Designing an antibody Fv against a DUF424 family protein

The starting design is an antibody Fv that rests loops from its heavy chain (HC) and light chain (LC) on a DUF424 family protein from a Candidatus Woesearchaeota archaeon.

Starting design: VH: QVQLVQSGAEVKKPGSSVKVSCKASGGSFELSPIIWVRQAPGQGLEWMGRIVPLYDLINYAQKFQGRVTITADKSTTTAYMELSSLRSEDTAVYYCARQGYDTPNFGFDDWGQGTLVTVSS VL: DIQMTQSPSTLSASVGDRVTITCRASQSNYNNLAWYQQKPGKAPKLLIYKVSNLESGVPSRFSGSGSGTEFTLTISSLQPDDFATYYCQQHFGTRVTFGQGTKLEIK

Target: MNIKIHKTKFSTTVALCDSNLIGKILKDKNPEIKLSERFYKGEDLSEEKVIAILKGANSTNIVGEKSIRIALKAGVIDKENIRKIKGVPFAISIAL

Predicted starting complex, target first:
């Protein structure tokens, strides 16, 4: 799994993506989603470190089967938050 | 076995700052979220902020945004909470607490002994 | 803002009573609610995490239930050691919210 931390002065966004999906384009009707390296390519970390980072995030952007499974385990998303595009599960959560 | 040991009680004047330390022993310091909670005399628990020492991921309660600074020192396994521009209503016992890192839906199972901060003129 | 409201604020009861304390959240979340016991001069003690799981060493007379926005802590047969203040707590992402507390007193 690939995790990237996007910190600003006021918030932290965490992008978590299955490593094999980075660089792919997920095309659906109107929206085309590019899993760009700029946003998703970070570090390949252990599950325990990924969970710790997710728990510290103000918002999350999570793509892929493995990444979604870990985010569910971390308690930062729920099954109701999971969407799919071209069979790939993803979830976005925002904690205000 | 994990222990959280806080710095001693302090008496402060209005307008000054206080920095409370929380020394952790045992467990994995960088993976364990640490929160700061205060309790004014006769009042309930009030969350101030949270840090995950791995990459210094910090979140503050809205009420304290701009006055509180939370930091962590991995080399000494110590977390700090600094509250500035102190007022008499900041008189409270300040607690640090640790959340389980490997079971993220657990509550805060380890608490420091508390640090009394008294703000008086 | 997210609020956690406990009821009652104060509860008087006798040893052997069954007591319930209710916690209501202003928003639904991922059922990650915890319950704490606090005695005067002491730090809070975790009793229950994720709604209904007992923390290690907590007597089985304590139980938790609920989902969505409404949660309960139940003590099936009140013991002298149980007179304390009880707090519910929930996470909303990285934000932590405590209820205002319920003081359980000897009748």
């Amino acid at each position: 799994m690939n995790i990237k931390i996007h910190k600003t002065k006021f918030s932290t966004t965490v992008a978590l993506c299955d490593s094999n999906l980075i660089g792919k384009i997920l095309k659906d009707k109107n929206p085309e989603i590019k899993l760009s390296e700029r946003f998703y390519k970070g570090e390949d970390l252990s599950e325990e470190k990924v969970i710790a980072i997710l728990k510290g995030a103000n918002s999350t952007n999570i793509v892929g089967e493995k990444s979604i499974r870990i985010a569910l385990k971390a308690g930062v998303i729920d099954k109701e938050n999971i969407r799919k595009i071209k069979g790939v599960p993803f979830a976005i959560s925002i904690a205000l | 076995q994990v222990q959280l040991v806080q710095s001693g009680a302090e008496v402060k004047k209005p307008g000054s700052s206080v920095k409370v330390s929380c020394k952790a022993s045992g467990g994995s310091f960088e993976l364990s979220p640490i929160i700061w909670v205060r309790q004014a005399p006769g009042q309930g628990l009030e969350w101030m902020g949270r840090i995950v020492p791995l990459y210094d991921l910090i979140n503050y309660a809205q009420k304290f945004q701009g006055r509180v600074t939370i930091t962590a020192d991995k080399s000494t396994t110590t977390a700090y909470m600094e509250l500035s521009s102190l007022r008499s209503e900041d008189t409270a016992v300040y607690y640090c607490a640790r959340q389980g890192y490997d079971t993220p839906n657990f509550g805060f199972d380890d608490w420091g002994q508390g640090t009394l901060v008294t703000v008086s003129s | 803002d997210i609020q956690m409201t406990q009821s009652p604020s104060t509860l008087s009861a006798s040893v052997g009573d069954r007591v319930t304390i209710t916690c209501r959240a202003s928003q639904s979340n991922y059922n990650n609610l915890a319950w704490y016991q606090q005695k005067p001069g002491k730090a809070p003690k975790l009793l229950i995490y994720k709604v209904s799981n007992l923390e290690s060493g907590v007597p089985s007379r304590f139980s938790g239930s609920g989902s969505g926005t409404e949660f309960t802590l139940t003590i099936s047969s009140l013991q002298p050691d149980d007179f304390a203040t009880y707090y519910c707590q929930q996470h909303f992402g990285t934000r932590v919210t405590f209820g205002q507390g319920t003081k359980l007193e000897i009748k």

Numbering runs sequentially along each chain and follows no antibody scheme. HC Leu31, Pro33, Val52, Leu54, Tyr55, Leu57 and Gln99 cover the target's helical stretch from Glu48 to Gly56. LC Thr94 sits against target Gly56 and Ala57, while LC Tyr30 lies on target Val76, Ile77 and Asp78. Every structure and outcome here is a computed view of the interface, with no laboratory measurement behind it. Each candidate is made from the best design so far, called the reference, and compared with it.

1. Problem: What does HC N105S, in CDR-H3, do? Solution: It is expected to reduce affinity. HC Asn105 has no consistent contact with the target, and with serine the complex cannot be modelled reliably, so contacts do not explain the loss. The starting design remains the reference.

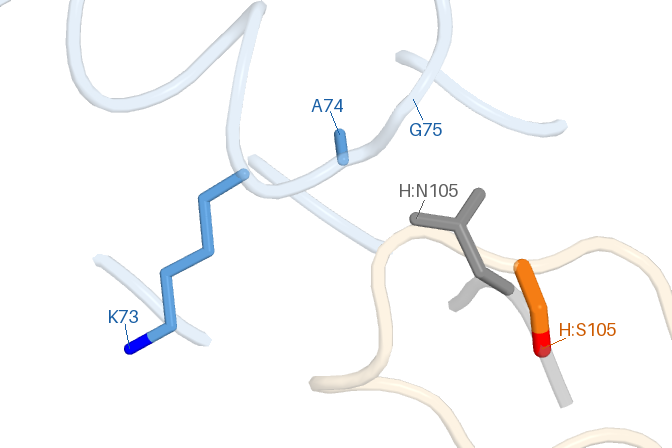
HC N105S, with the old side chain in gray, the new one in orange, and target Lys73, Ala74 and Gly75 in blue. The close-ups each come from a single predicted structure, whose polar contacts are dashed; a bond that most other predictions lack is treated as absent in the text.

2. Problem: How does LC T94G, which removes a CDR-L3 side chain, fare? Solution: This candidate is predicted to bind better. Where threonine lay against target Gly56 and Ala57, glycine forms a backbone-to-backbone hydrogen bond with Ala57, and the backbone of LC Gly93 gains one to target Asn58. Glycine's small size and flexibility probably let the two loops approach closely enough to pair. The edit is carried forward.

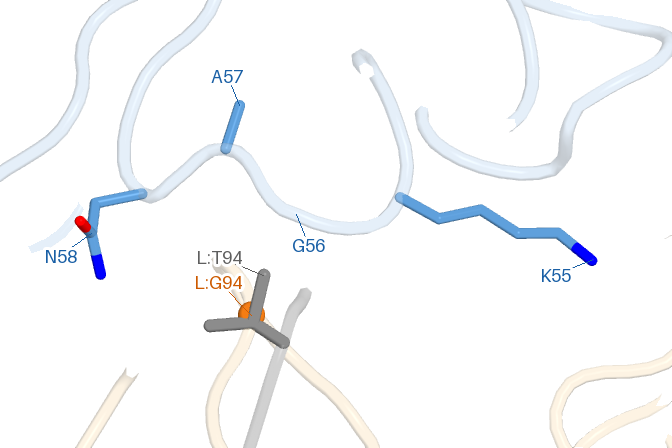
LC T94G beside target Lys55, Gly56, Ala57 and Asn58.

3. Problem: What follows when HC D56T takes a negative charge out of CDR-H2? Solution: Predicted binding is about the same, and the reference stays. Both residues hydrogen-bond to target Lys7 through their own backbone, which may be why the swap matters little.

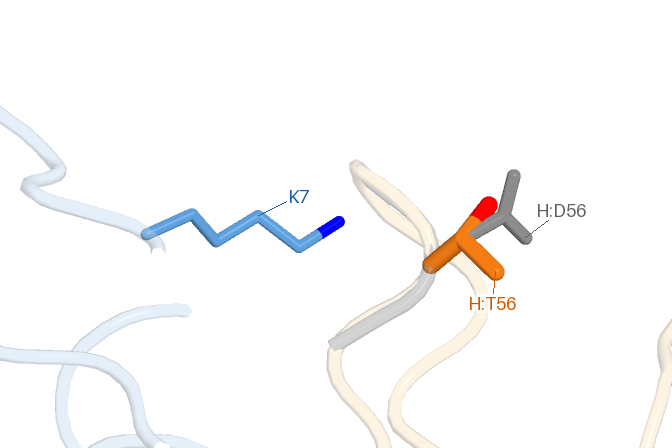
HC D56T beside target Lys7.

4. Problem: And when HC T103E adds a negative charge to CDR-H3? Solution: No real change in affinity is expected. Threonine grazes target Lys55, Lys73 and Ala74, and glutamate grazes only Lys55. Despite the nearby lysines, no salt bridge appears, and the edit is not kept.

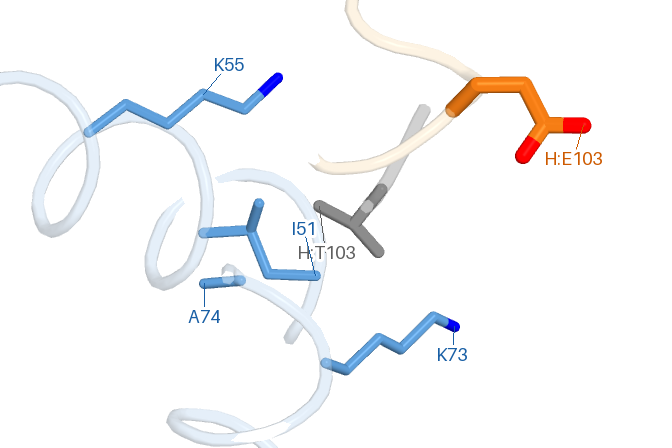
HC T103E with target Ile51, Lys55, Lys73 and Ala74.

5. Problem: What is the effect of HC Y101F, which removes a hydroxyl in CDR-H3? Solution: The candidate is a comparable predicted binder. Tyrosine brushes target Ile51 and Lys55, whereas phenylalanine settles against target Glu48. The hydroxyl seems dispensable in this setting, but the reference keeps tyrosine.

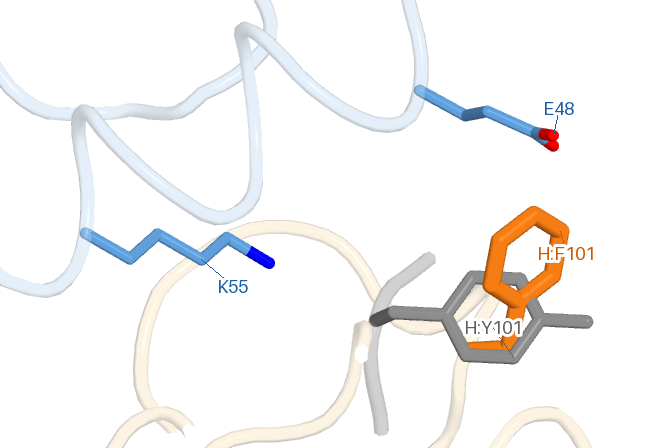
HC Y101F near target Glu48 and Lys55.

6. Problem: How does HC L57I, which moves a side-chain branch in CDR-H2, compare? Solution: It is predicted to bind about as well. Isoleucine retains leucine's packing against target Ile53 and Gly56 and adds Thr12. Elsewhere, HC Asn105 and LC His91 gain hydrogen bonds with target Lys55. Extra contacts evidently do not guarantee a predicted gain, and leucine stays.

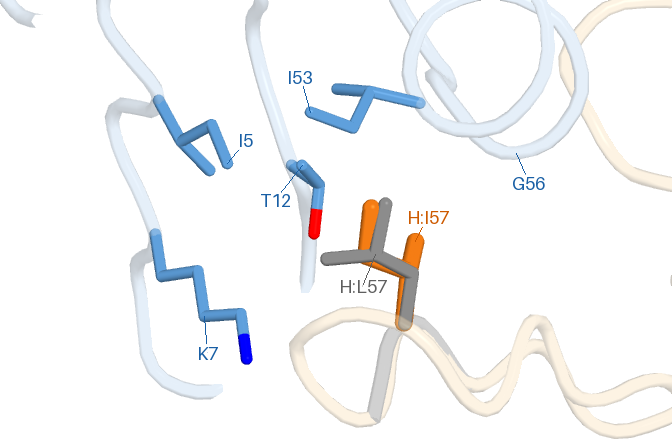
HC L57I among target Ile5, Lys7, Thr12, Ile53 and Gly56.

7. Problem: What happens when HC L54F places an aromatic ring in CDR-H2? Solution: The result is a predicted loss. Leucine nestles against target Lys49 and Ile53, and phenylalanine keeps both while reaching Leu45. The contacts alone do not explain this, though the rigid ring may fit the helix surface less comfortably. The edit is dropped.

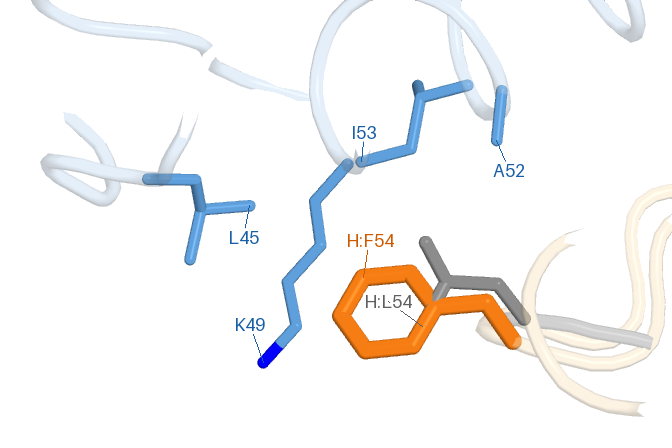
HC L54F with target Leu45, Lys49, Ala52 and Ile53.

8. Problem: How does HC L31G, which removes a CDR-H1 side chain, fare? Solution: It makes a poorer predicted binder. Leucine covers target Glu48, Lys49 and Ala52, while glycine hardly reaches Ala52. Even charged residues offer nonpolar stems to pack against, and giving up that packing is the likely cost. Leucine is retained.

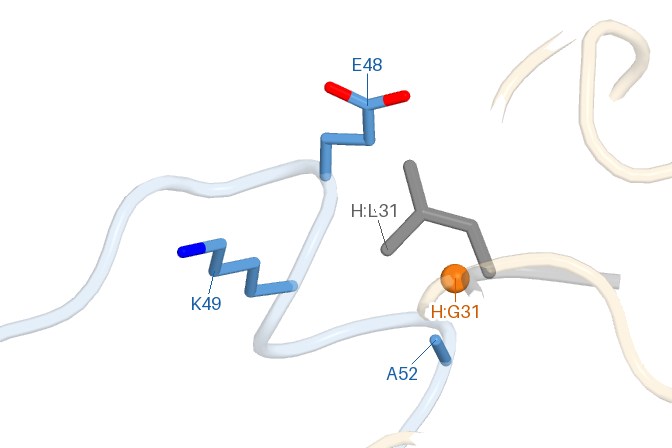
HC L31G facing target Glu48, Lys49 and Ala52.

9. Problem: What comes of HC N59H, an amide-to-imidazole swap in CDR-H2? Solution: Predicted affinity is essentially unchanged. Both residues hydrogen-bond to target Asn58, so histidine appears to fill the same polar role. The reference stands.

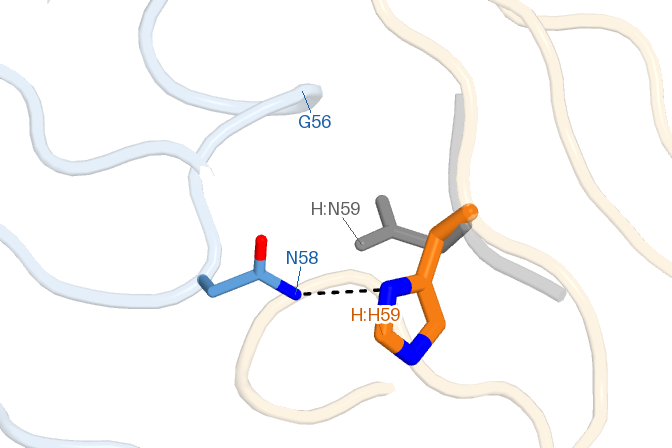
HC N59H near target Gly56 and Asn58.

10. Problem: What does HC V52A/T103I, spanning CDR-H2 and CDR-H3, do? Solution: The pair is predicted to bind worse and is set aside. In the reference, HC Val52 rests on target Ala52, and HC Thr103 skims target Lys55, Lys73 and Ala74. The candidate has no reliable placement, so its contacts are unknown. Shortening the valine could leave a gap over the helix, but neither edit is tested alone.

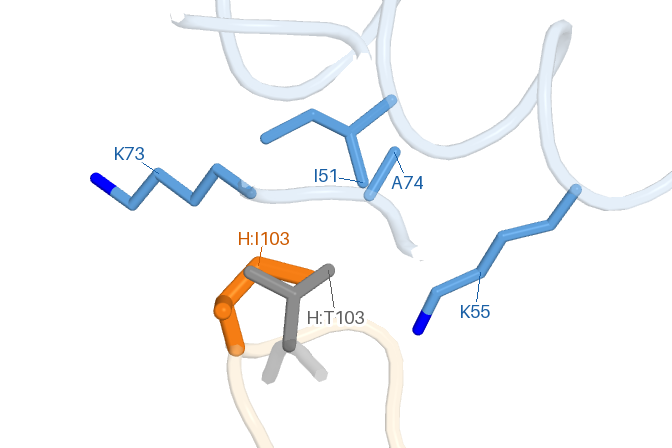
HC T103I with target Ile51, Lys55, Lys73 and Ala74.

11. Problem: How does HC N105D, turning a CDR-H3 amide into an acid, compare? Solution: It is expected to leave affinity much as it is. Either residue makes only glancing contact with target Lys55, so the charge apparently finds no firm partner. The edit is not adopted.

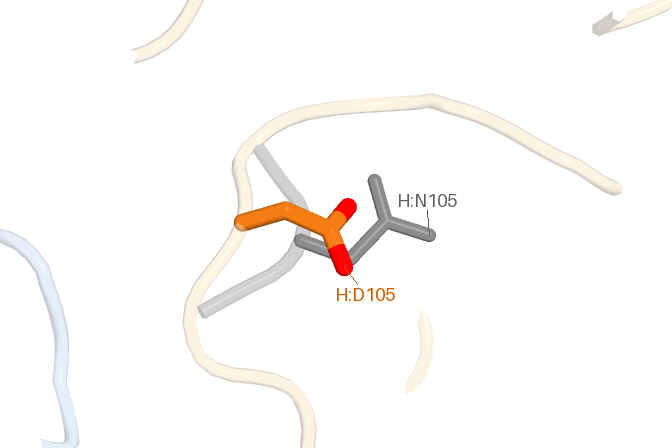
HC N105D, with no target residue close enough to be drawn.

12. Problem: What results from HC L57Q/LC Y30A, in CDR-H2 and CDR-L1? Solution: A large predicted loss follows, and the reference stays. There, HC Leu57 lies against target Ile53 and Gly56, while LC Tyr30 now leans on target Asp78 and Asn81 and hydrogen-bonds to Ser93. The edited Fv cannot be positioned with confidence. A polar glutamine may suit the nonpolar patch poorly, but its effect cannot be separated from the loss of the tyrosine.

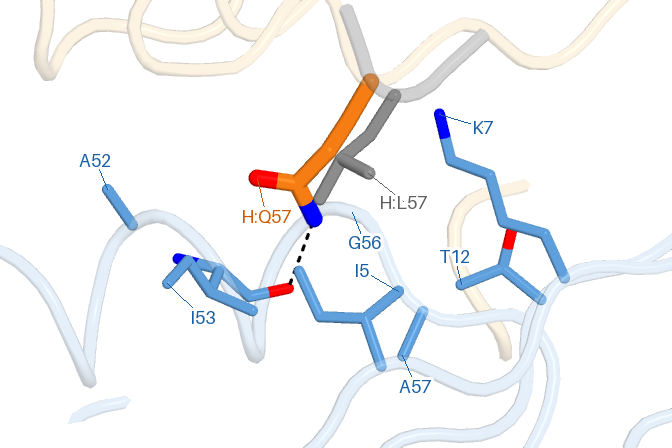
HC L57Q amid target residues including Ile5, Lys7, Ile53 and Gly56.

13. Problem: What about HC N105S/LC Y30S, putting serines in CDR-H3 and CDR-L1? Solution: Together they are expected to enhance affinity, and both enter the reference. HC Ser105 hydrogen-bonds through its backbone to target Lys55, which asparagine only brushed. LC Ser30 gives up the tyrosine's hold on target Asp78, Asn81 and Ser93 for a faint touch on Asp78. Since HC N105S alone is a predicted loss in the starting design, its effect may depend on the LC edits, or LC Y30S may supply the gain. Neither edit can take sole credit.

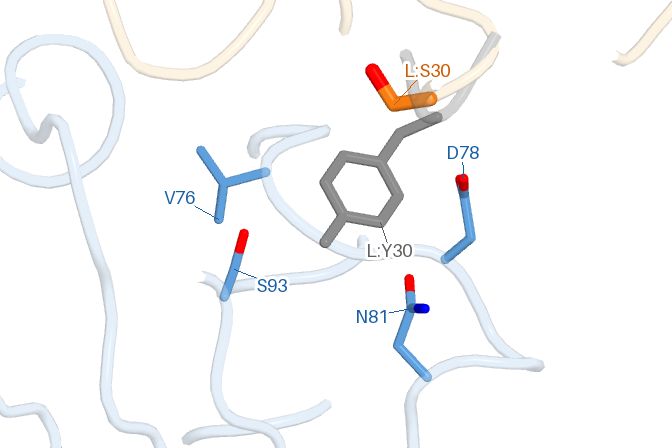
LC Y30S with target Val76, Asp78, Asn81 and Ser93.

14. Problem: What happens when HC Q99N shortens a CDR-H3 side chain by one carbon? Solution: The candidate is a better predicted binder and becomes the reference. Glutamine scarcely meets target Lys55, whereas asparagine hydrogen-bonds to it. Meanwhile, LC Lys50 gains a salt bridge with target Asp78, and HC Arg50 loses its hydrogen bond to the Lys55 backbone. The shorter amide may be better placed for the lysine, although the wider rearrangement could also contribute.

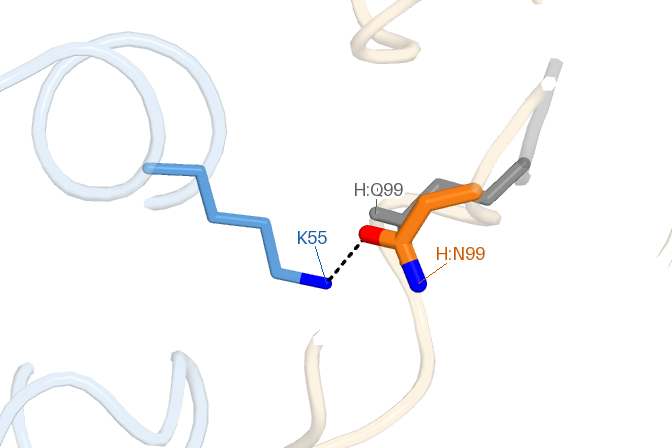
HC Q99N beside target Lys55.

15. Problem: How does HC L106 compare with the CDR-H3 aromatic ring it replaces in the edit HC F106L? Solution: Predicted binding is about level, so phenylalanine stays. Leucine still presses on target Lys55 but no longer on Val76. A backbone hydrogen bond to Lys55 is lost from HC Ser105 and gained from HC Tyr101, so the loop may be compensating.

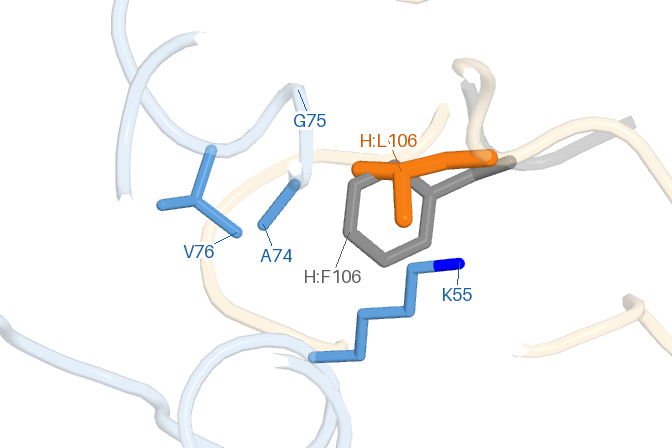
HC F106L with target Lys55, Ala74, Gly75 and Val76.

The best design is candidate 14, carrying HC Q99N/N105S and LC Y30S/T94G. It is predicted to bind far better than the start, with moderate confidence in its modelled interface.

Final design: VH: QVQLVQSGAEVKKPGSSVKVSCKASGGSFELSPIIWVRQAPGQGLEWMGRIVPLYDLINYAQKFQGRVTITADKSTTTAYMELSSLRSEDTAVYYCARNGYDTPSFGFDDWGQGTLVTVSS VL: DIQMTQSPSTLSASVGDRVTITCRASQSNSNNLAWYQQKPGKAPKLLIYKVSNLESGVPSRFSGSGSGTEFTLTISSLQPDDFATYYCQQHFGGRVTFGQGTKLEIK

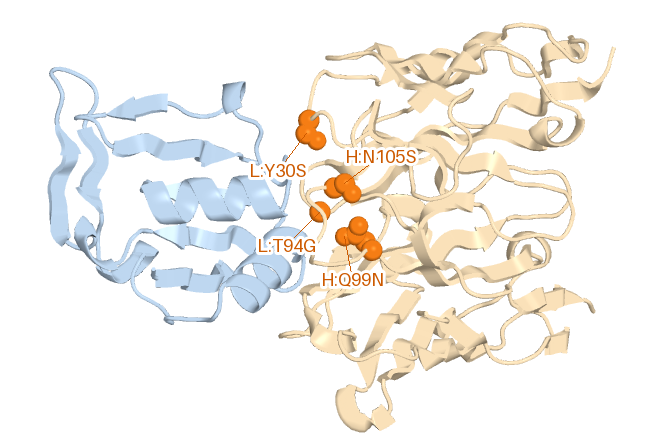
The final complex, with the target in pale blue, the binder in pale orange, and side chains that differ from the start as orange spheres.

The predictions favor nonpolar cover for the target helix around Ala52 and Ile53, supplied by HC Leu31, Val52, Leu54 and either leucine or isoleucine at HC position 57. Beside them, HC Tyr55, which is never varied, packs against target Ile5 and Ile53 and hydrogen-bonds to Glu43. Target Lys55 is the polar focus: the short amide of HC Asn99 and the backbones of HC Gly100, Thr103 and Ser105 bond to it, while HC Pro33 and Phe106 pack alongside. Glycine is favored at LC position 94, letting CDR-L3 make backbone bonds to target Ala57 and Asn58, and LC Lys50 offers a positive partner for target Asp78.

The predictions argue against glycine at HC position 31, phenylalanine at HC position 54, the pair HC V52A/T103I and especially HC L57Q/LC Y30A. Adding an acid at HC position 103 or 105 brings no expected benefit, and the serines at HC position 105 and LC position 30 are supported only together, in a design that already carries LC Gly94.